Biochemist: The target is an antibiotic biosynthesis monooxygenase from Actinomycetes, and the site is a patch of helices and loops rich in glutamate. The binder is a 74-residue minibinder.

Target: MTVIVTAEFTPKEGAYDQVVAALSPAIAEVHEEPGCLLYAIHESPTGQIMMIEKWESAELLDAHGAGDAVKRLNASLEGLLEKPVDVTRLVPIPAGTPHQGEL

Starting binder: GNLNLSKKEKKELAKEVRKLAKRVKKVLNTKFTRALARVARKIADALEKGPAPEETARKLIKFAKYFKKLLAKQ

Predicted structure:
């Protein structure tokens, strides 16, 4: 069953571009991982960066979380965030067709 | 795009991925590689036993590419 993840990054004042620069290399790298269907960052109106992810399964998402890409990303973000990343796992609520109701 | 493999090619792909998964797990025995190997074997079984969705072969090719990348770094 697919899993959707939202991850909200809150840069310290003046660190927005540095957080984007830290996240940007991970986009292509993580898409190489088996199970990654979407791994993409978005600007929020209030200055946060929202990552939206789609994974084929919770097992592959758990594997990703234990992997070197996440370790390198965490190291590159050290000192740049106002608070810990707010990470949420979501599952689809079936409605309409799968094309309509599932990411 | 579209990947159109014969039944024989699908069986050969499944065999290759199982071999790569075993080598990766043996060389890099971590929580990450164990999980990848476990899922790769499940998908390989599904492809070999067919019929399977077209995307199943594409998933295994992604595993094979990724496993080869991991082994090349060793």
């Amino acid at each position: 069953m697919t899993v959707i993840v939202t991850a909200e990054f809150t840069p310290k004042e003046g660190a927005y571009d540095q957080v984007v620069a830290a996240l940007s290399p991970a986009i292509a790298e993580v898409h190489e991982e088996p199970g990654c269907l979407l791994y993409a960052i978005h600007e929020s109106p209030t200055g946060q960066i929202m990552m939206i992810e789609k994974w084929e399964s919770a097992e592959l998402l758990d594997a990703h979380g234990a992997g070197d890409a996440v370790k390198r990303l965490n190291a590159s973000l050290e000192g740049l965030l106002e608070k810990p990343v707010d990470v949420t796992r979501l599952v689809p609520i079936p409605a309409g067709t799968p094309h309509q109701g599932e990411l | 795009g579209n990947l159109n493999l014969s039944k024989k090619e699908k069986k050969e792909l499944a065999k290759e991925v199982r071999k790569l998964a075993k080598r990766v797990k043996k060389v890099l025995n971590t929580k990450f590689t164990r999980a990848l190997a476990r899922v790769a074997r499940k998908i390989a079984d599904a492809l070999e036993k067919g019929p399977a969705p077209e995307e199943t072969a594409r998933k295994l090719i992604k595993f094979a590419k990724y496993f080869k990348k991991l082994l090349a770094k060793q």

How do they meet?

Structural biologist: Binder helix 2 lies along the target helix carrying E59, L60, A63 and A66. Helix 3 covers target E32, E33 and P34 and reaches E56. Every structure and effect we discuss is computed, and none comes from measurement.

Biochemist: What does L36→V do, in binder helix 2?

Structural biologist: It is expected to reduce affinity sharply. L36 rests against target P34, and the mutant has no reliable docked position. The shorter valine may be unable to fill that space.

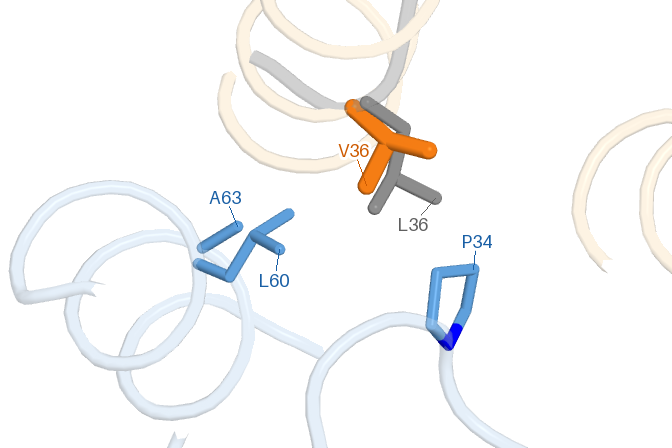
L36→V, with the old side chain gray, the new one orange, and target P34, L60 and A63 blue. Each close-up shows one of several predicted models, with close polar atoms joined by dashes; some don't hold up in repeat predictions, and the text doesn't count them.

Biochemist: And V39→A, a turn further along?

Structural biologist: Predicted affinity hardly moves. Valine touches target E59 and L60, while alanine keeps only L60, so this packing against E59 seems dispensable.

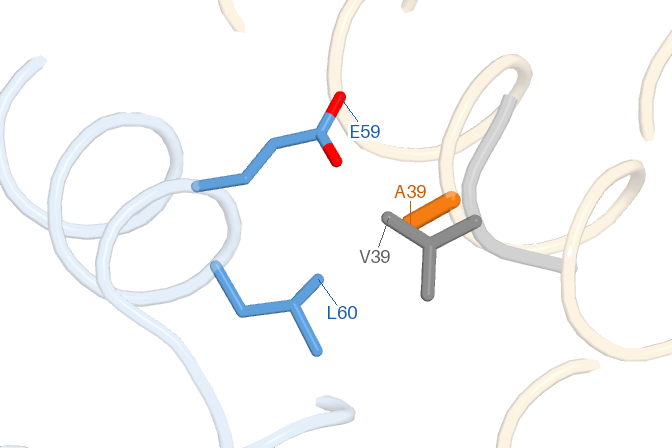
V39→A beside target E59 and L60.

Biochemist: What about K31→F, early in helix 2?

Structural biologist: Affinity is expected to stay level. The ring keeps lysine's contact with target A66 and adds D62, while binder K42 loses its salt bridge to target E59. These changes may cancel, or each may matter little.

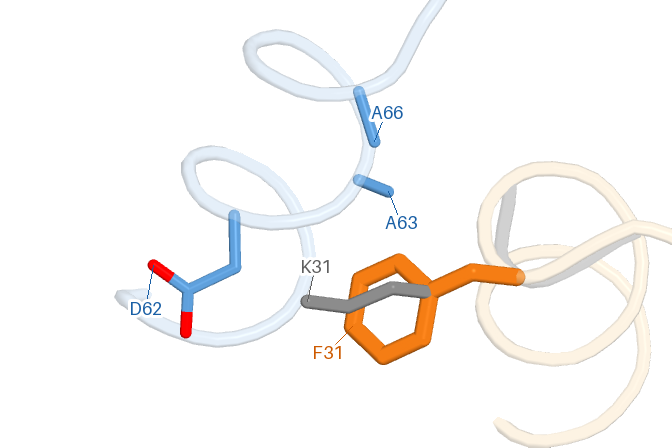
K31→F with target D62, A63 and A66.

Biochemist: Next door, F32→Y?

Structural biologist: No real change is predicted. Both rings lie against target A63 and G67, and the hydroxyl finds no additional partner.

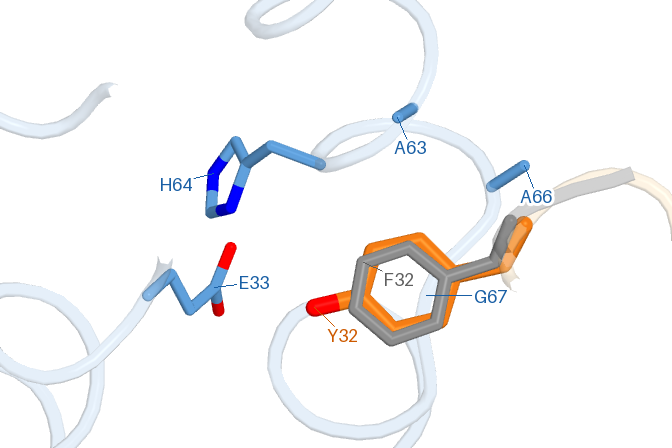
F32→Y near target E33, A63 and G67.

Biochemist: Over in helix 3, how does K59→N fare?

Structural biologist: This mutation is expected to reduce affinity greatly. K59 lies against target E56, and with asparagine the binder's placement becomes uncertain. A long, positive side chain probably suits that acidic loop residue better than a short, neutral one.

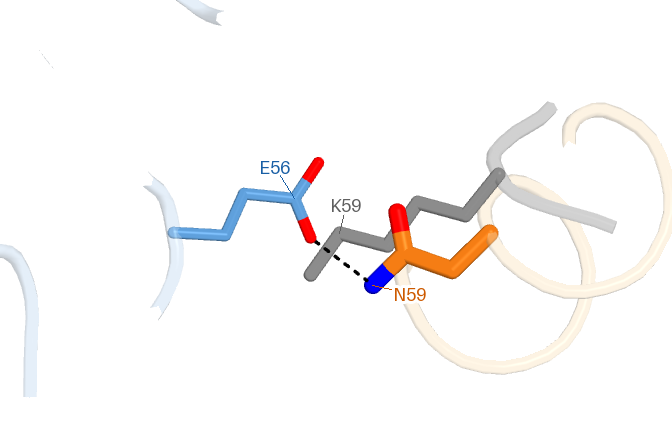
K59→N beside target E56.

Biochemist: And K59→D?

Structural biologist: It is also expected to reduce affinity, though less severely. Aspartate puts a negative charge close to target E56, which suggests repulsion. The contacts don't explain why asparagine does worse.

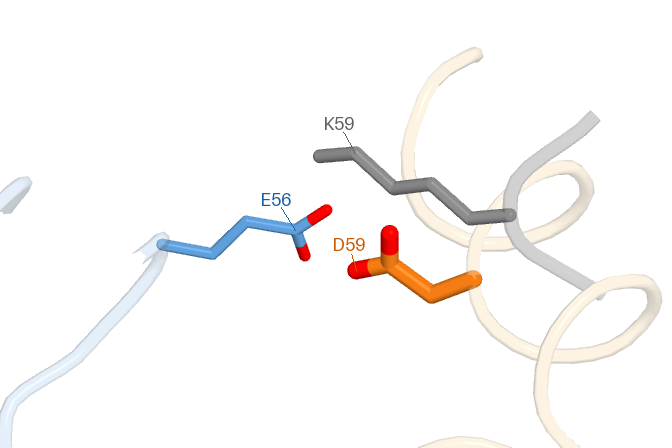
K59→D beside target E56.

Biochemist: Back in helix 2, A35→N?

Structural biologist: The mutant has reduced predicted affinity. Asparagine touches target A63 just as alanine does, and binder K59 even gains a salt bridge to target E56. One possible cost is burying an amide without a hydrogen-bond partner.

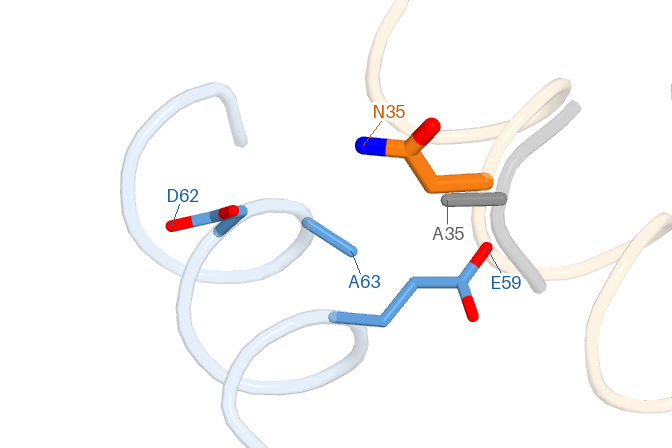
A35→N with target E59, D62 and A63.

Biochemist: What about A35→K?

Structural biologist: That is expected to enhance affinity, and this mutant becomes the parent. Lysine keeps target A63 and extends to D62, while binder L36 also gains contact with A63. No salt bridge appears, so the benefit may come from packing by lysine's long hydrocarbon stem.

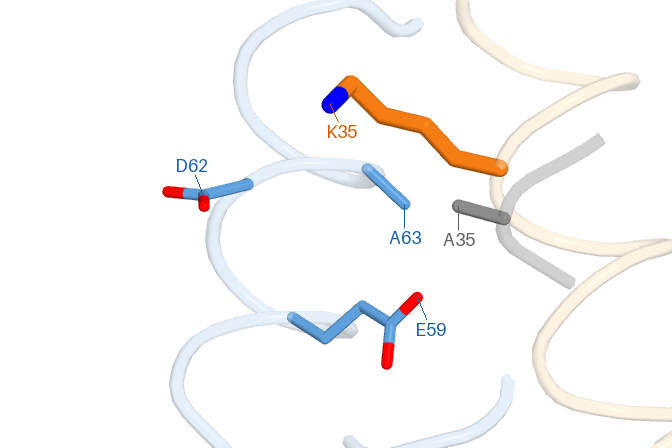
A35→K with target E59, D62 and A63.

Biochemist: On that parent, what does K42→A do?

Structural biologist: It is expected to reduce affinity substantially. K42, late in helix 2, forms a salt bridge with target E59, whereas alanine makes no lasting contact. Yet the K31→F mutant loses that bridge without penalty, so the bridge alone doesn't account for the drop.

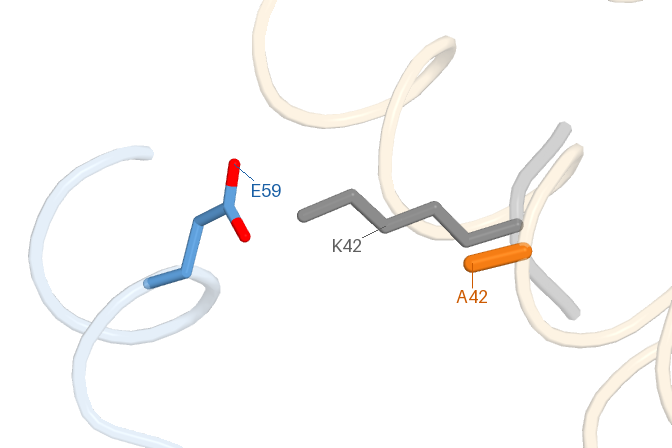
K42→A beside target E59.

Biochemist: How about F32→K?

Structural biologist: Predicted affinity is about the same, so the parent stays. Lysine covers target A63, A66 and G67, as the ring does in this parent, and adds a salt bridge to E33. Binder L36 picks up target P34. The cost of stripping water from the charges may offset these gains.

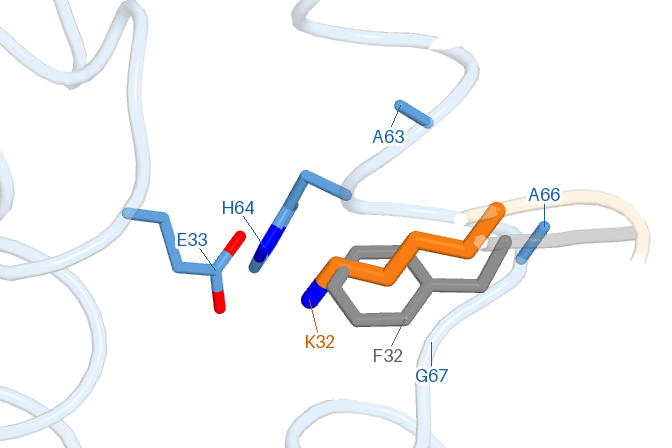
F32→K among target E33, A63, A66 and G67.

Biochemist: And F63→H, in helix 3?

Structural biologist: A large reduction in affinity is expected. F63 sits against target P34, and the mutant has no dependable binding arrangement. Aromatic rings pack well on proline, and histidine may be too small and polar to substitute here.

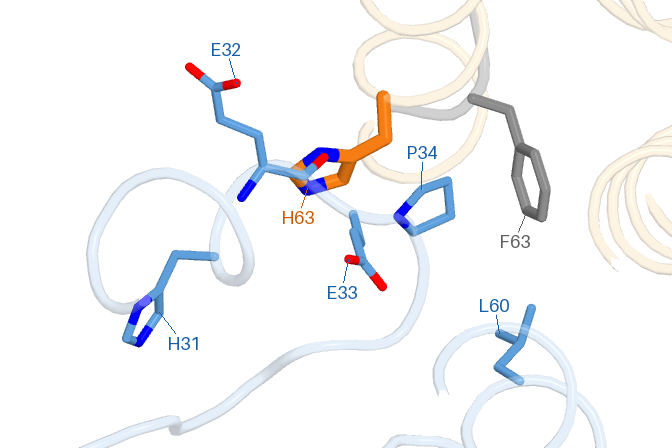
F63→H laid onto the parent's pose, with target E32, E33, P34 and L60.

Biochemist: What happens with V39→W?

Structural biologist: It is expected to reduce affinity steeply. Valine fits against target E59 and L60, but with tryptophan no convincing complex emerges. Since alanine is tolerated, crowding is the likely cause.

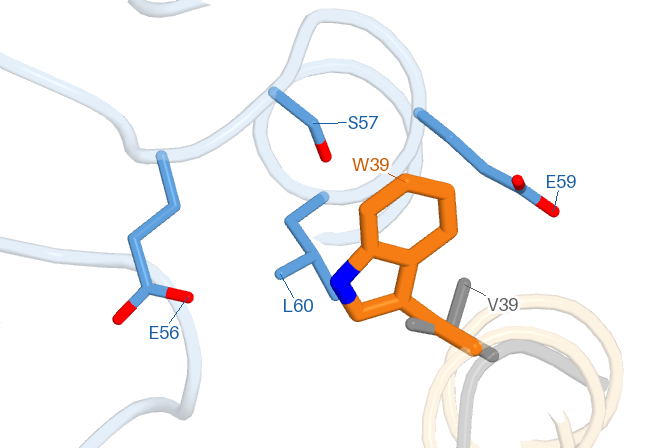
V39→W near target E56, E59 and L60.

Biochemist: And K31→D?

Structural biologist: Affinity is predicted to hold steady. Aspartate touches target A66 as lysine does, so charge seems to matter little at this position.

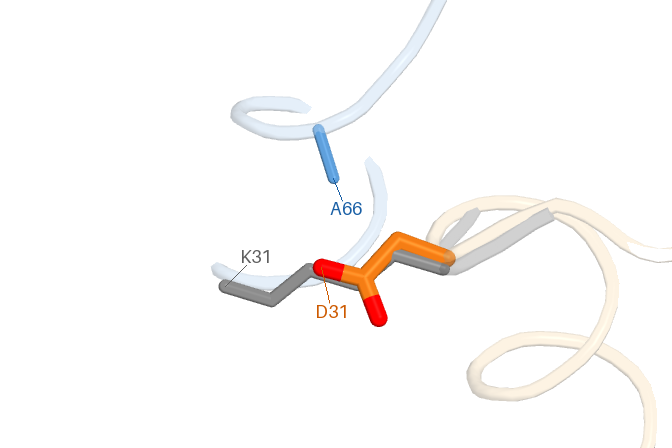
K31→D beside target A66.

Biochemist: What does F32→Q do?

Structural biologist: It is expected to enhance affinity, making A35→K + F32→Q the parent. Glutamine keeps target A63 and G67 but lets go of A66. Meanwhile binder L36 gains target P34, and binder F63 gains target L60. A slimmer, uncharged side chain may let those hydrophobic residues settle closer.

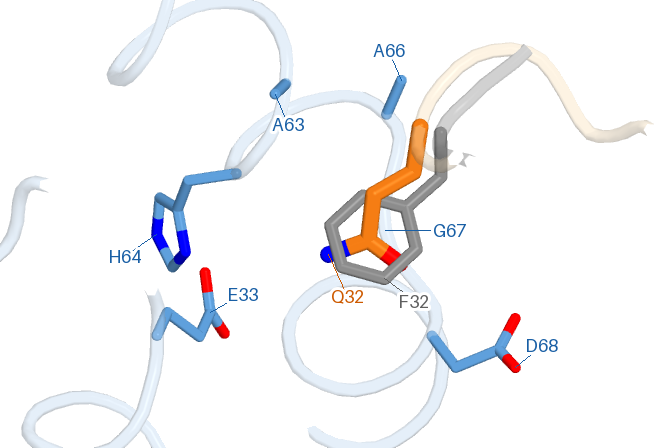
F32→Q among target E33, A63, A66 and G67.

Biochemist: How does K59→I compare with that parent?

Structural biologist: It is expected to reduce affinity. Isoleucine still touches target E56 but has no positive charge, which suggests that packing alone cannot replace lysine.

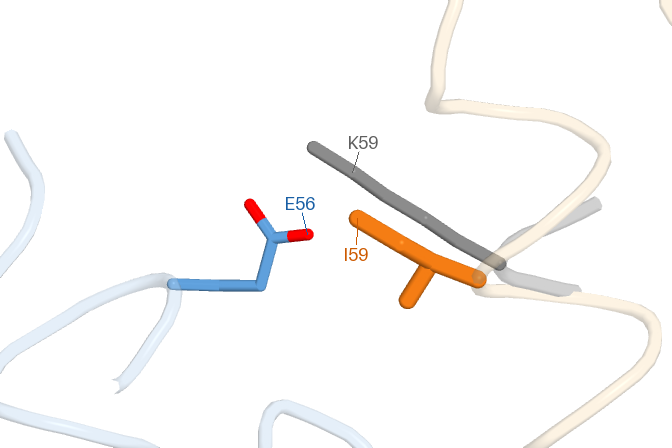
K59→I beside target E56.

Biochemist: And K35→I?

Structural biologist: This mutation is expected to enhance affinity, and it is kept. Isoleucine retains target D62 and A63 and adds E59. Binder K59 gains a salt bridge to target E56, while binder K42 loses its bridge to target E59. Position 35 appears to reward hydrocarbon surface more than charge, even among acidic neighbours.

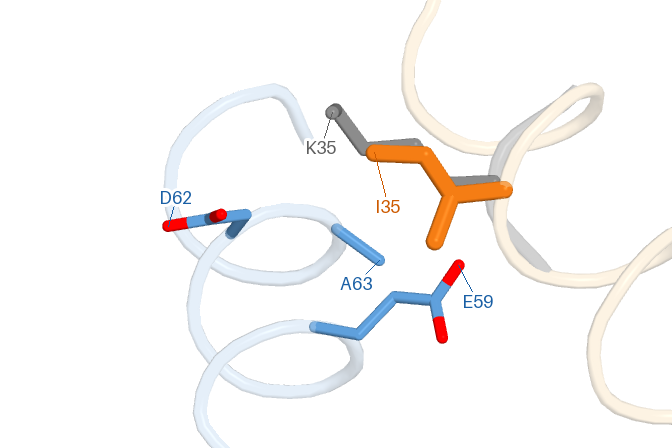
K35→I with target E59, D62 and A63.

Biochemist: Which design comes out best overall?

Structural biologist: The one carrying F32→Q + A35→I relative to the start. Together these mutations are expected to enhance affinity greatly, and the interface is modelled with confidence.

Final binder: GNLNLSKKEKKELAKEVRKLAKRVKKVLNTKQTRILARVARKIADALEKGPAPEETARKLIKFAKYFKKLLAKQ

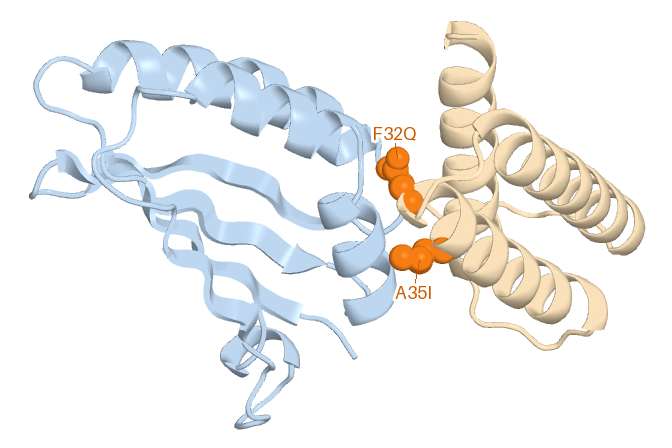
The final complex, with the target pale blue, the binder pale orange, and binder Q32 and I35 as orange spheres.

Biochemist: So what does this target want from a binder?

Structural biologist: The predictions favor a snug hydrophobic centre edged with positive charge. Binder L36 and F63 cover target P34 and extend to A63 and L60, respectively. Binder Y66 also lies on P34, and K62 hydrogen-bonds to the backbone of target H31, E33 and C36. Binder R38 pairs with target E59, and binder K69 with target E32. No mutant tests those four binder residues.

Along helix 2, the predictions prefer glutamine at 32, isoleucine at 35 and a small side chain at 39, while 31 tolerates varied chemistry. They favor lysine at binder 59, facing target E56, and lysine over alanine at 42, although its salt bridge is absent from the final model. They argue against shrinking L36 to valine, replacing F63 with histidine, putting asparagine at 35, adding tryptophan's bulk at 39, and neutralizing or reversing the charge at 59.